# Substitutions in a nanobody directed at the bS18 alanine N-acetyltransferase

The target was [ribosomal protein bS18]-alanine N-acetyltransferase from Pseudomonadota.

Target sequence: MSAVFEVRHSLRPMLETDLPRIHRIEQASYDYPWSLGNFTDSLRTGYCMWVREAEGEVVGYYAMAAAAGEAHLLNLTIAPLWRRHGLGRDLLRHCLERACDHRAENLFLEVRTSNTAAIELYRSSGFVDLAVRRAYYPSRVGREDALVMKKDLMC

Starting nanobody (VHH), numbered sequentially rather than by an antibody scheme: QVQLVETGGGLVQAGGSLRLSCVASGGTFNGFYMGWFRQAPGKERDFVAGINLLTDRTYYQDSVKGRFTISRDNAKNTVYLQMNSLKPEDTAVYYCKAGNIFLLLPGGRGDVWGRGTLVTVSS

Modelled complex:
């Protein structure tokens, strides 16, 4: 009987009813958050959208687009009070598995060059640096570069 | 900010060839997918060909495989569509698209479209 691990693995597809809570986490997490419309559009487009629950609350989420043998991780977020518990790595692992379900050969992402915690997570998860996009992100004093990273998937 | 301008459209007889160009200008070019879509009168805009600018992987709608070739010139921020063995059903306005999300999926942030160039293939 392994029901305890399956019950504690509280990952499920995102619903439109999750979006108010997700949007609050997003606004608390970033200086330039996704809008509620960005999340709504992503769901209705049919992107791969998942939430992590803990104690009856959404505590993390991701959005991934996949087609034609390629995937793109668009957003991966853990609520601030739930960080440093390994949830980001677990959520990323789940995303990689879903990318394989979609037959993706590669997973791409962009990340702010200043986001050293996220870059470390991605590097330790087998992502490699692919390119830098100059002045990609807005910032308080102009624009910030993005690091483009790629992981080849062995599905 | 970034603008896409298509050129190279025109009138050509069936069996002929055209080469379309799409030039990205007007700022820092941030797309890593570029491609071509087309829209015939009364139809939806359909995917034609695309290229991942980071890996050079190319993609083609089945109806154009073997006849059309997408390529790029990074020094000029330009993507080309070489169209050979043209047929009357290839008649459409051809649009260039650039973005960060794979070209077949709608709705990517930062997607940019050109204003289009008309290709007419006569019998």
């Amino acid at each position: 009987m392994s029901a305890v691990f399956e019950v504690r693995h509280s990952l499920r597809p995102m619903l439109e009813t999750d979006l108010p809570r997700i949007h609050r986490i997003e606004q608390a997490s970033y200086d330039y958050p996704w809008s509620l419309g960005n999340f709504t559009d992503s769901l209705r487009t049919g992107y791969c959208m998942w939430v992590r629950e803990a104690e009856g609350e959404v505590v993390g989420y991701y959005a991934m687009a996949a087609a034609a043998g390629e995937a793109h991780l668009l957003n991966l977020t853990i609520a601030p009070l739930w960080r440093r518990h390994g949830l980001g790595r677990d959520l990323l692992r789940h995303c990689l598995e879903r990318a394989c379900d979609h037959r993706a050969e590669n997973l791409f992402l962009e990340v702010r060059t200043s986001n050293t915690a996220a870059i470390e997570l991605y590097r330790s998860s087998g992502f490699v640096d692919l390119a830098v996009r100059r002045a990609y992100y807005p910032s308080r004093v102009g624009r910030e570069d993005a690091l483009v990273m790629k992981k080849d998937l062995m599905c | 900010q970034v603008q896409l301008v298509e050129t190279g459209g025109g009138l050509v007889q069936a069996g002929g060839s055209l080469r379309l160009s799409c030039v990205a200008s007007g700022g820092t070019f941030n797309g890593f997918y570029m491609g071509w879509f087309r829209q015939a009168p009364g139809k939806e805009r359909d995917f034609v060909a695309g290229i991942n600018l980071l890996t050079d992987r190319t993609y083609y709608q089945d109806s154009v495989k073997g006849r059309f070739t997408i390529s790029r010139d990074n020094a000029k921020n330009t993507v080309y569509l070489q169209m050979n063995s043209l047929k009357p059903e290839d008649t459409a306005v051809y649009y260039c698209k650039a973005g960060n999300i794979f070209l077949l999926l709608p709705g990517g942030r930062g997607d940019v479209w050109g204003r289009g160039t008309l290709v007419t293939v006569s019998s």

All structures and binding effects described here were computed, and would need to be confirmed by experiment.

## 1. F32W+R109I

F32W+R109I seemed not to matter for predicted binding. In the binder's CDR1, F32 had rested against target H72 and R133. The larger tryptophan kept H72, reached target F108 and V148, and hydrogen-bonded to target E110, but no longer met R133. In CDR3, isoleucine lay against target W34 and N38, as arginine had.

Elsewhere, binder R57 lost its hydrogen bond to the backbone of target A68, and binder P106 left target T45. The gains and losses may have cancelled. The starting design remained the parent, the running best on which the next step was built.

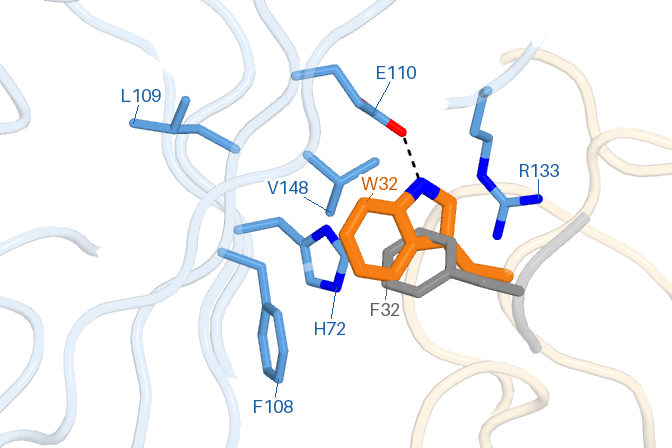
F32W is shown with target H72, F108, E110, R133 and V148, with the old side chain gray, the new one orange and target residues blue. In every panel, a dashed line is a polar contact in that particular model; some don't hold up in repeat predictions, and the text doesn't count them.

## 2. T28I+L54S

Introducing T28I+L54S into the binder decreased its predicted affinity. In the parent, T28 of CDR1 only grazed target R134, whereas L54 of CDR2 sat against L130 on a target strand. The variant could not be placed reliably on the target, so its contacts were unknown. Replacing leucine with a small, polar serine may have removed useful hydrophobic contact, but the two substitutions were not tested separately. Neither was kept.

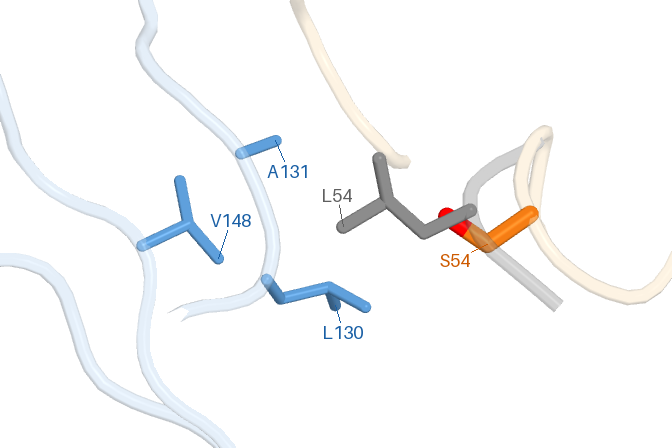
L54S is shown with target L130, A131 and V148.

## 3. I101T

With I101T, the binder was predicted to grip the target less well. I101, in CDR3, had made a nonpolar contact with L74 on a target strand, and the variant yielded no dependable model of the complex. Threonine shares the branched shape of isoleucine but is smaller and carries a hydroxyl, so the result suggested a preference for a hydrophobic side chain here. I101 was retained.

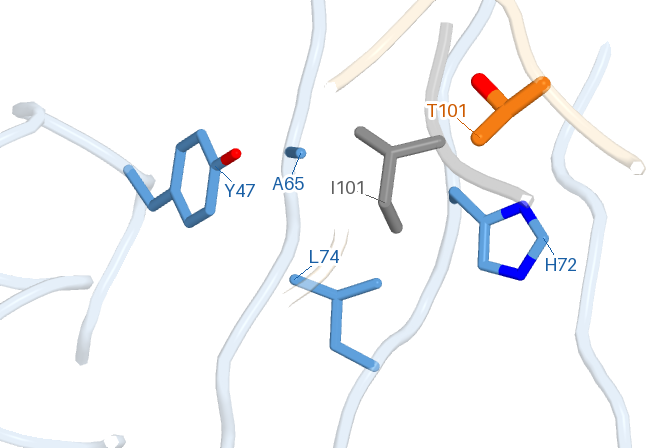
I101T is shown with target Y47, A65, H72 and L74.

## 4. G31Y+F32N

As far as predicted binding went, G31Y+F32N was beneficial. In CDR1, G31 had made only marginal contact with target R133, whereas Y31 hydrogen-bonded to it through the binder's backbone. N32 replaced the phenylalanine's contacts with target H72 and R133 by hydrogen bonds to target E110 and R133. An asparagine amide both donates and accepts hydrogen bonds, which suits a site with an acidic and a basic residue.

Binder N30 also gained a hydrogen bond to the backbone of target R134, and binder L54 reached target F108. The improvement plausibly came from this polar network, although neither substitution could be credited alone. The double variant became the parent.

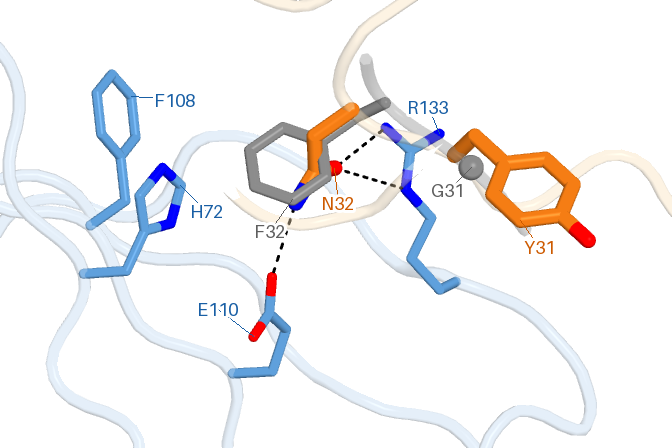
G31Y+F32N is shown with target H72, F108, E110 and R133.

## 5. I101R

The predicted effect of I101R was much weaker binding. In this parent, binder I101 lay against target H72, and with arginine in its place no convincing bound arrangement emerged. A long, charged side chain is costly to bury without an acidic partner. Together with I101T, this result suggested that the position favored a nonpolar residue of moderate size. The substitution was dropped.

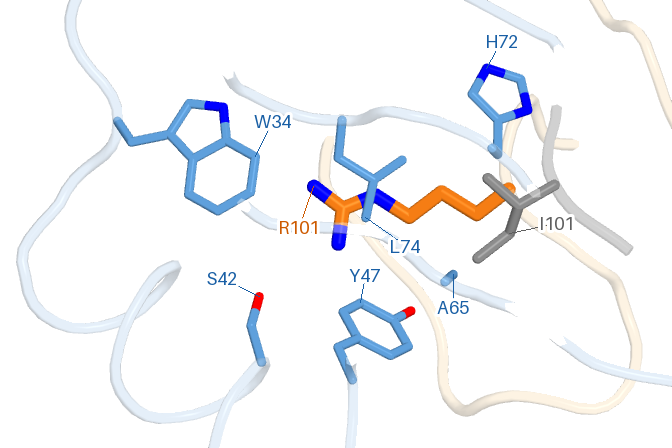
I101R is shown with target W34, S42, Y47, A65, H72 and L74.

## 6. Y31R

Y31R was judged neutral for predicted binding. The backbone hydrogen bond from binder Y31 to target R133 gave way to a glancing contact, and binder N30 lost its bond to the backbone of target R134. Neither bond therefore appeared essential. Tyrosine had interacted through its main chain, which may explain why a very different side chain was tolerated. The parent kept Y31.

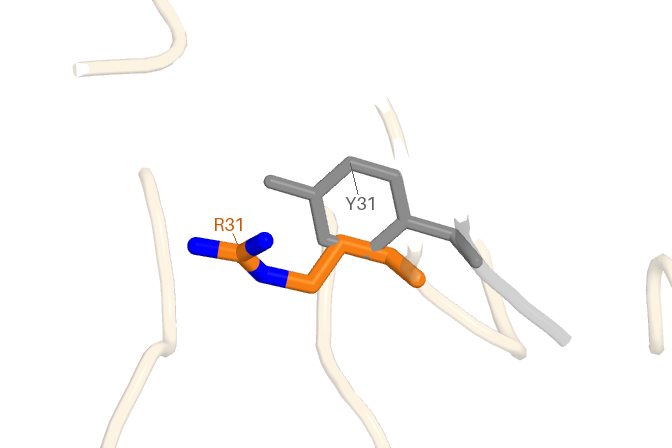
Y31R is shown alone, with no target residue near enough to be drawn.

## 7. N30G

N30G appeared to hurt predicted binding severely. N30, in CDR1, had nestled against target R133 and Y136 and hydrogen-bonded to the backbone of R134 in a target loop. The glycine variant had no trustworthy modelled position on the target.

Since the bond to R134 had been lost without penalty in step 6, the likelier causes were the missing side-chain packing or the extra flexibility that glycine gives a loop. N30 stayed in place.

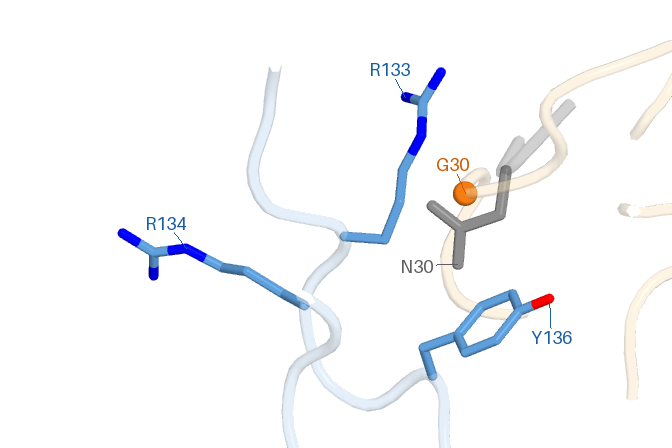
N30G is shown with target R133, R134 and Y136.

## 8. L105F

Introducing L105F left the predicted affinity essentially unchanged. L105, in CDR3, covered a largely hydrophobic patch formed by target Y47, A65 and A67. Phenylalanine kept these contacts and extended to target T45 and A66, while the neighboring binder P106 lost its backbone hydrogen bond to target Y47. The patch seemed to accommodate an aromatic ring, but the wider coverage brought no net benefit. L105F was not carried forward.

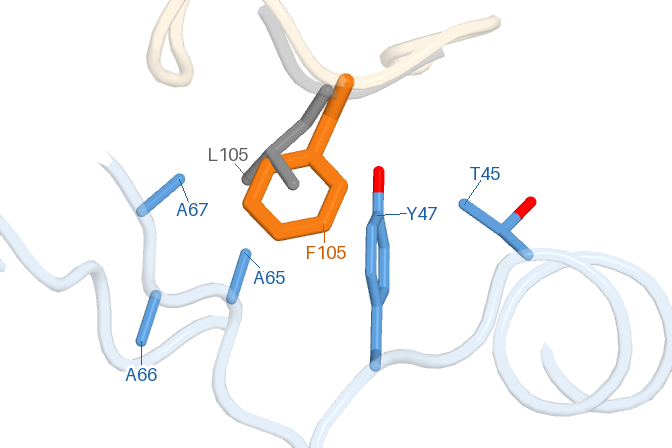
L105F is shown with target T45, Y47, A65, A66 and A67.

## 9. N100P

With N100P, the modelled binder held the target more weakly. N100, in CDR3, had hydrogen-bonded to Y136 in a target loop, whereas proline only brushed target H72 and Y136. Proline has no hydrogen-bond donor and restricts the backbone, so the lost bond, a change in the shape of CDR3, or both could have been responsible. The parent was unchanged.

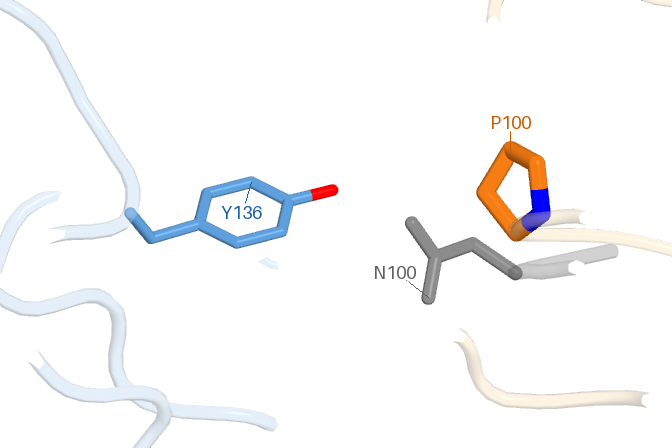
N100P is shown with target Y136.

## 10. L105I

In terms of predicted binding, L105I was beneficial. Isoleucine preserved the CDR3 contacts with target Y47, A65 and A67 and added target A66. Nearby, binder F102 gained contact with target E70 and a hydrogen bond from its own backbone to target H72, while binder Y59 moved off target A68.

Reaching A66 was unlikely to be the whole explanation, because phenylalanine had done so without benefit. Isoleucine branches closer to the backbone than leucine and may have seated CDR3 more favorably on the target strand. This variant became the parent.

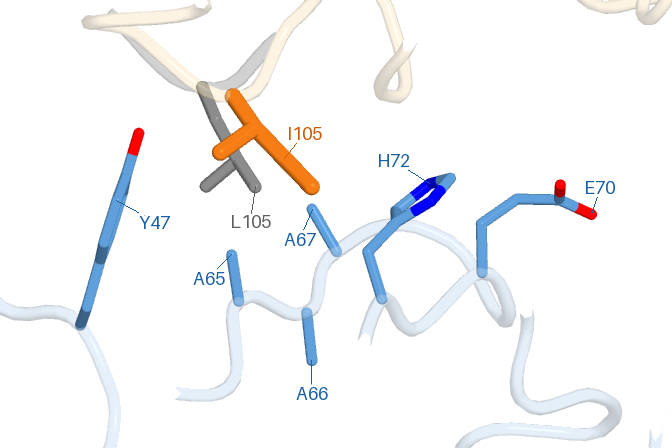
L105I is shown with target Y47, A65, A66, A67, E70 and H72.

## 11. I105H

The expected effect of I105H was far weaker binding. Histidine made no lasting contact with the target, abandoning the patch of Y47, A65, A66 and A67. The disturbance also spread: binder Y33 lost its hydrogen bond to target H72, and binder R57 and F102 lost, respectively, a salt bridge and a packing contact with target E70.

Renewed contacts of binder Y59 with target A68 and binder I101 with target L74 did not compensate. Because phenylalanine had been tolerated, the polarity of histidine seemed a likelier problem than its ring. I105 was retained.

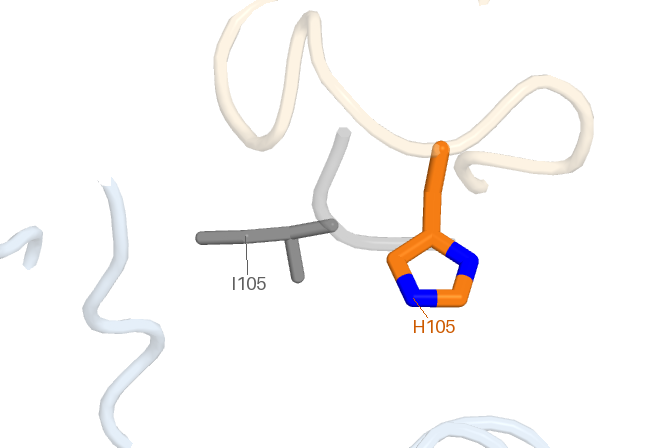
I105H is shown with the old binder overlaid on the new pose and no target residue near enough to be drawn.

## 12. F102N

The computed verdict on F102N was a large gain in binding. F102, in CDR3, had rested on target A67, A68 and E70. Asparagine kept the contact with A67 and the binder-backbone hydrogen bond to target H72, and added hydrogen bonds to E70 and the backbone of A67. Its amide thus appeared to satisfy polar groups that a phenyl ring could only cover.

CDR2 adjusted as well. Binder R57 bonded to the backbone of target A68 and settled against E70 but gave up its salt bridge with target E105. Binder Y59 disengaged from E70, and binder L54 reached target V148. The variant became the parent.

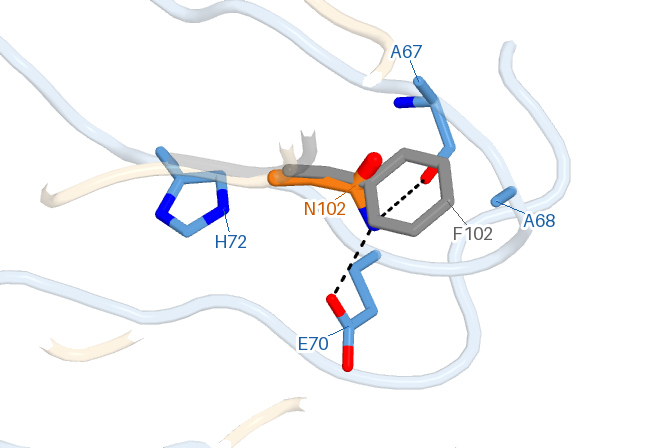
F102N is shown with target A67, A68, E70 and H72.

## 13. N102L

N102L seemed to hurt predicted binding greatly. Leucine lay against target A66, A67 and E70 but formed none of the hydrogen bonds that asparagine had made. Binder R57 lost its interactions with target A68 and E70 and returned to target E105, while binder Y59 regained its bond to E70 and binder I101 met target L74.

This partly reversed the rearrangement of step 12. Leucine is close to asparagine in size, so the advantage over phenylalanine probably lay in hydrogen bonding more than in reduced bulk. N102 was kept.

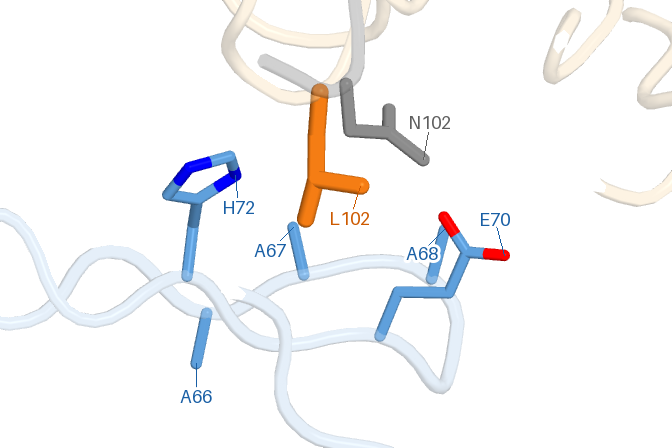
N102L is shown with target A66, A67, A68, E70 and H72.

## 14. Y33V

Introducing Y33V lowered the binder's predicted affinity. Y33, in CDR1, had both lain against and hydrogen-bonded to target E70 and H72, whereas valine made no persistent contact. Binder N102 also lost its backbone bond to H72, and binder R109 left target W34. Valine presumably lacked both the reach and the hydroxyl needed to engage this strand. The parent retained Y33.

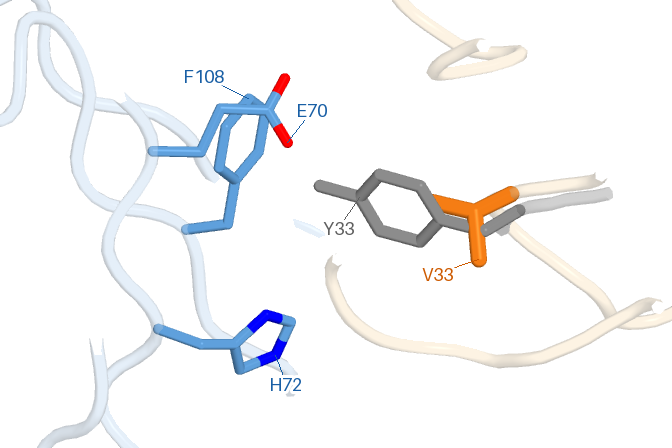
Y33V is shown with target E70, H72 and F108.

## 15. Y33I+L54P

With Y33I+L54P, the binder was predicted to grip the target far less well, and its placement was too uncertain to assign contacts. Isoleucine could not supply the hydrogen bonds of Y33 to target E70 and H72. Proline replaced a leucine that had covered target L130 and V148, and may also have distorted CDR2. The share of each substitution in the loss was unresolved, and neither was kept.

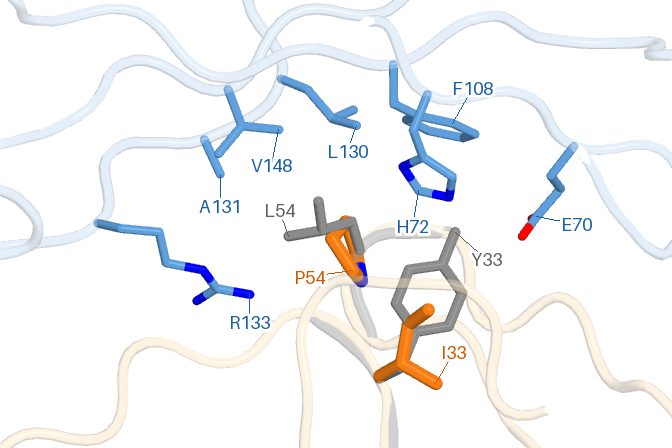
Y33I+L54P is shown overlaid on the earlier design's pose, with target E70, H72, F108, L130, A131, R133 and V148.

## Final design and the preferences of the target

The best design came from step 12 and carried G31Y+F32N+F102N+L105I. It was predicted to bind far better than the starting nanobody, and its interface was modelled with confidence.

Final sequence: QVQLVETGGGLVQAGGSLRLSCVASGGTFNYNYMGWFRQAPGKERDFVAGINLLTDRTYYQDSVKGRFTISRDNAKNTVYLQMNSLKPEDTAVYYCKAGNINLLIPGGRGDVWGRGTLVTVSS

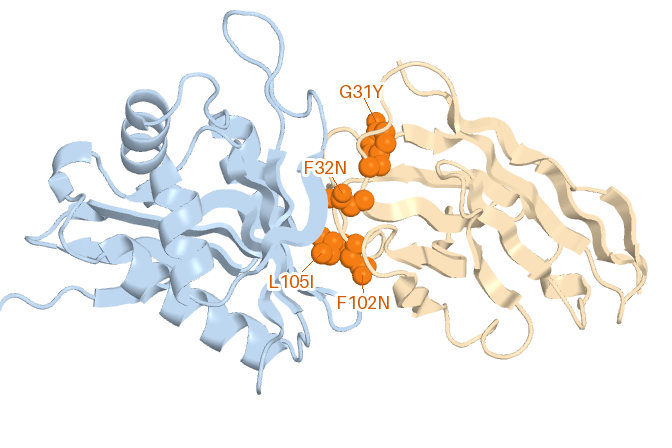
The final complex is shown with the target pale blue, the binder pale orange and the side chains that differ from the start as orange spheres.

The predictions favored hydrogen-bonding partners around target E70 and H72, chiefly binder N102 and Y33, with N52 and R57 also engaging E70. They favored asparagine at binder positions 30 and 100, beside target R133 and Y136. N32 suited target E110 and R133, although it was tested only together with G31Y, and position 31 accepted either tyrosine or arginine.

Hydrophobic side chains were favored at binder position 105, where isoleucine did best on target Y47 and A65 to A67, and at position 101. Leucine at position 54 probably also helped, though it was never changed alone. The predictions argued against polar or charged residues at 101 and 105, nonpolar residues at 102, aliphatic replacements for Y33, glycine at 30 and proline at 100. Larger aromatic side chains touched more of the target without improving predicted binding, whereas matching its polar and nonpolar patches was rewarded.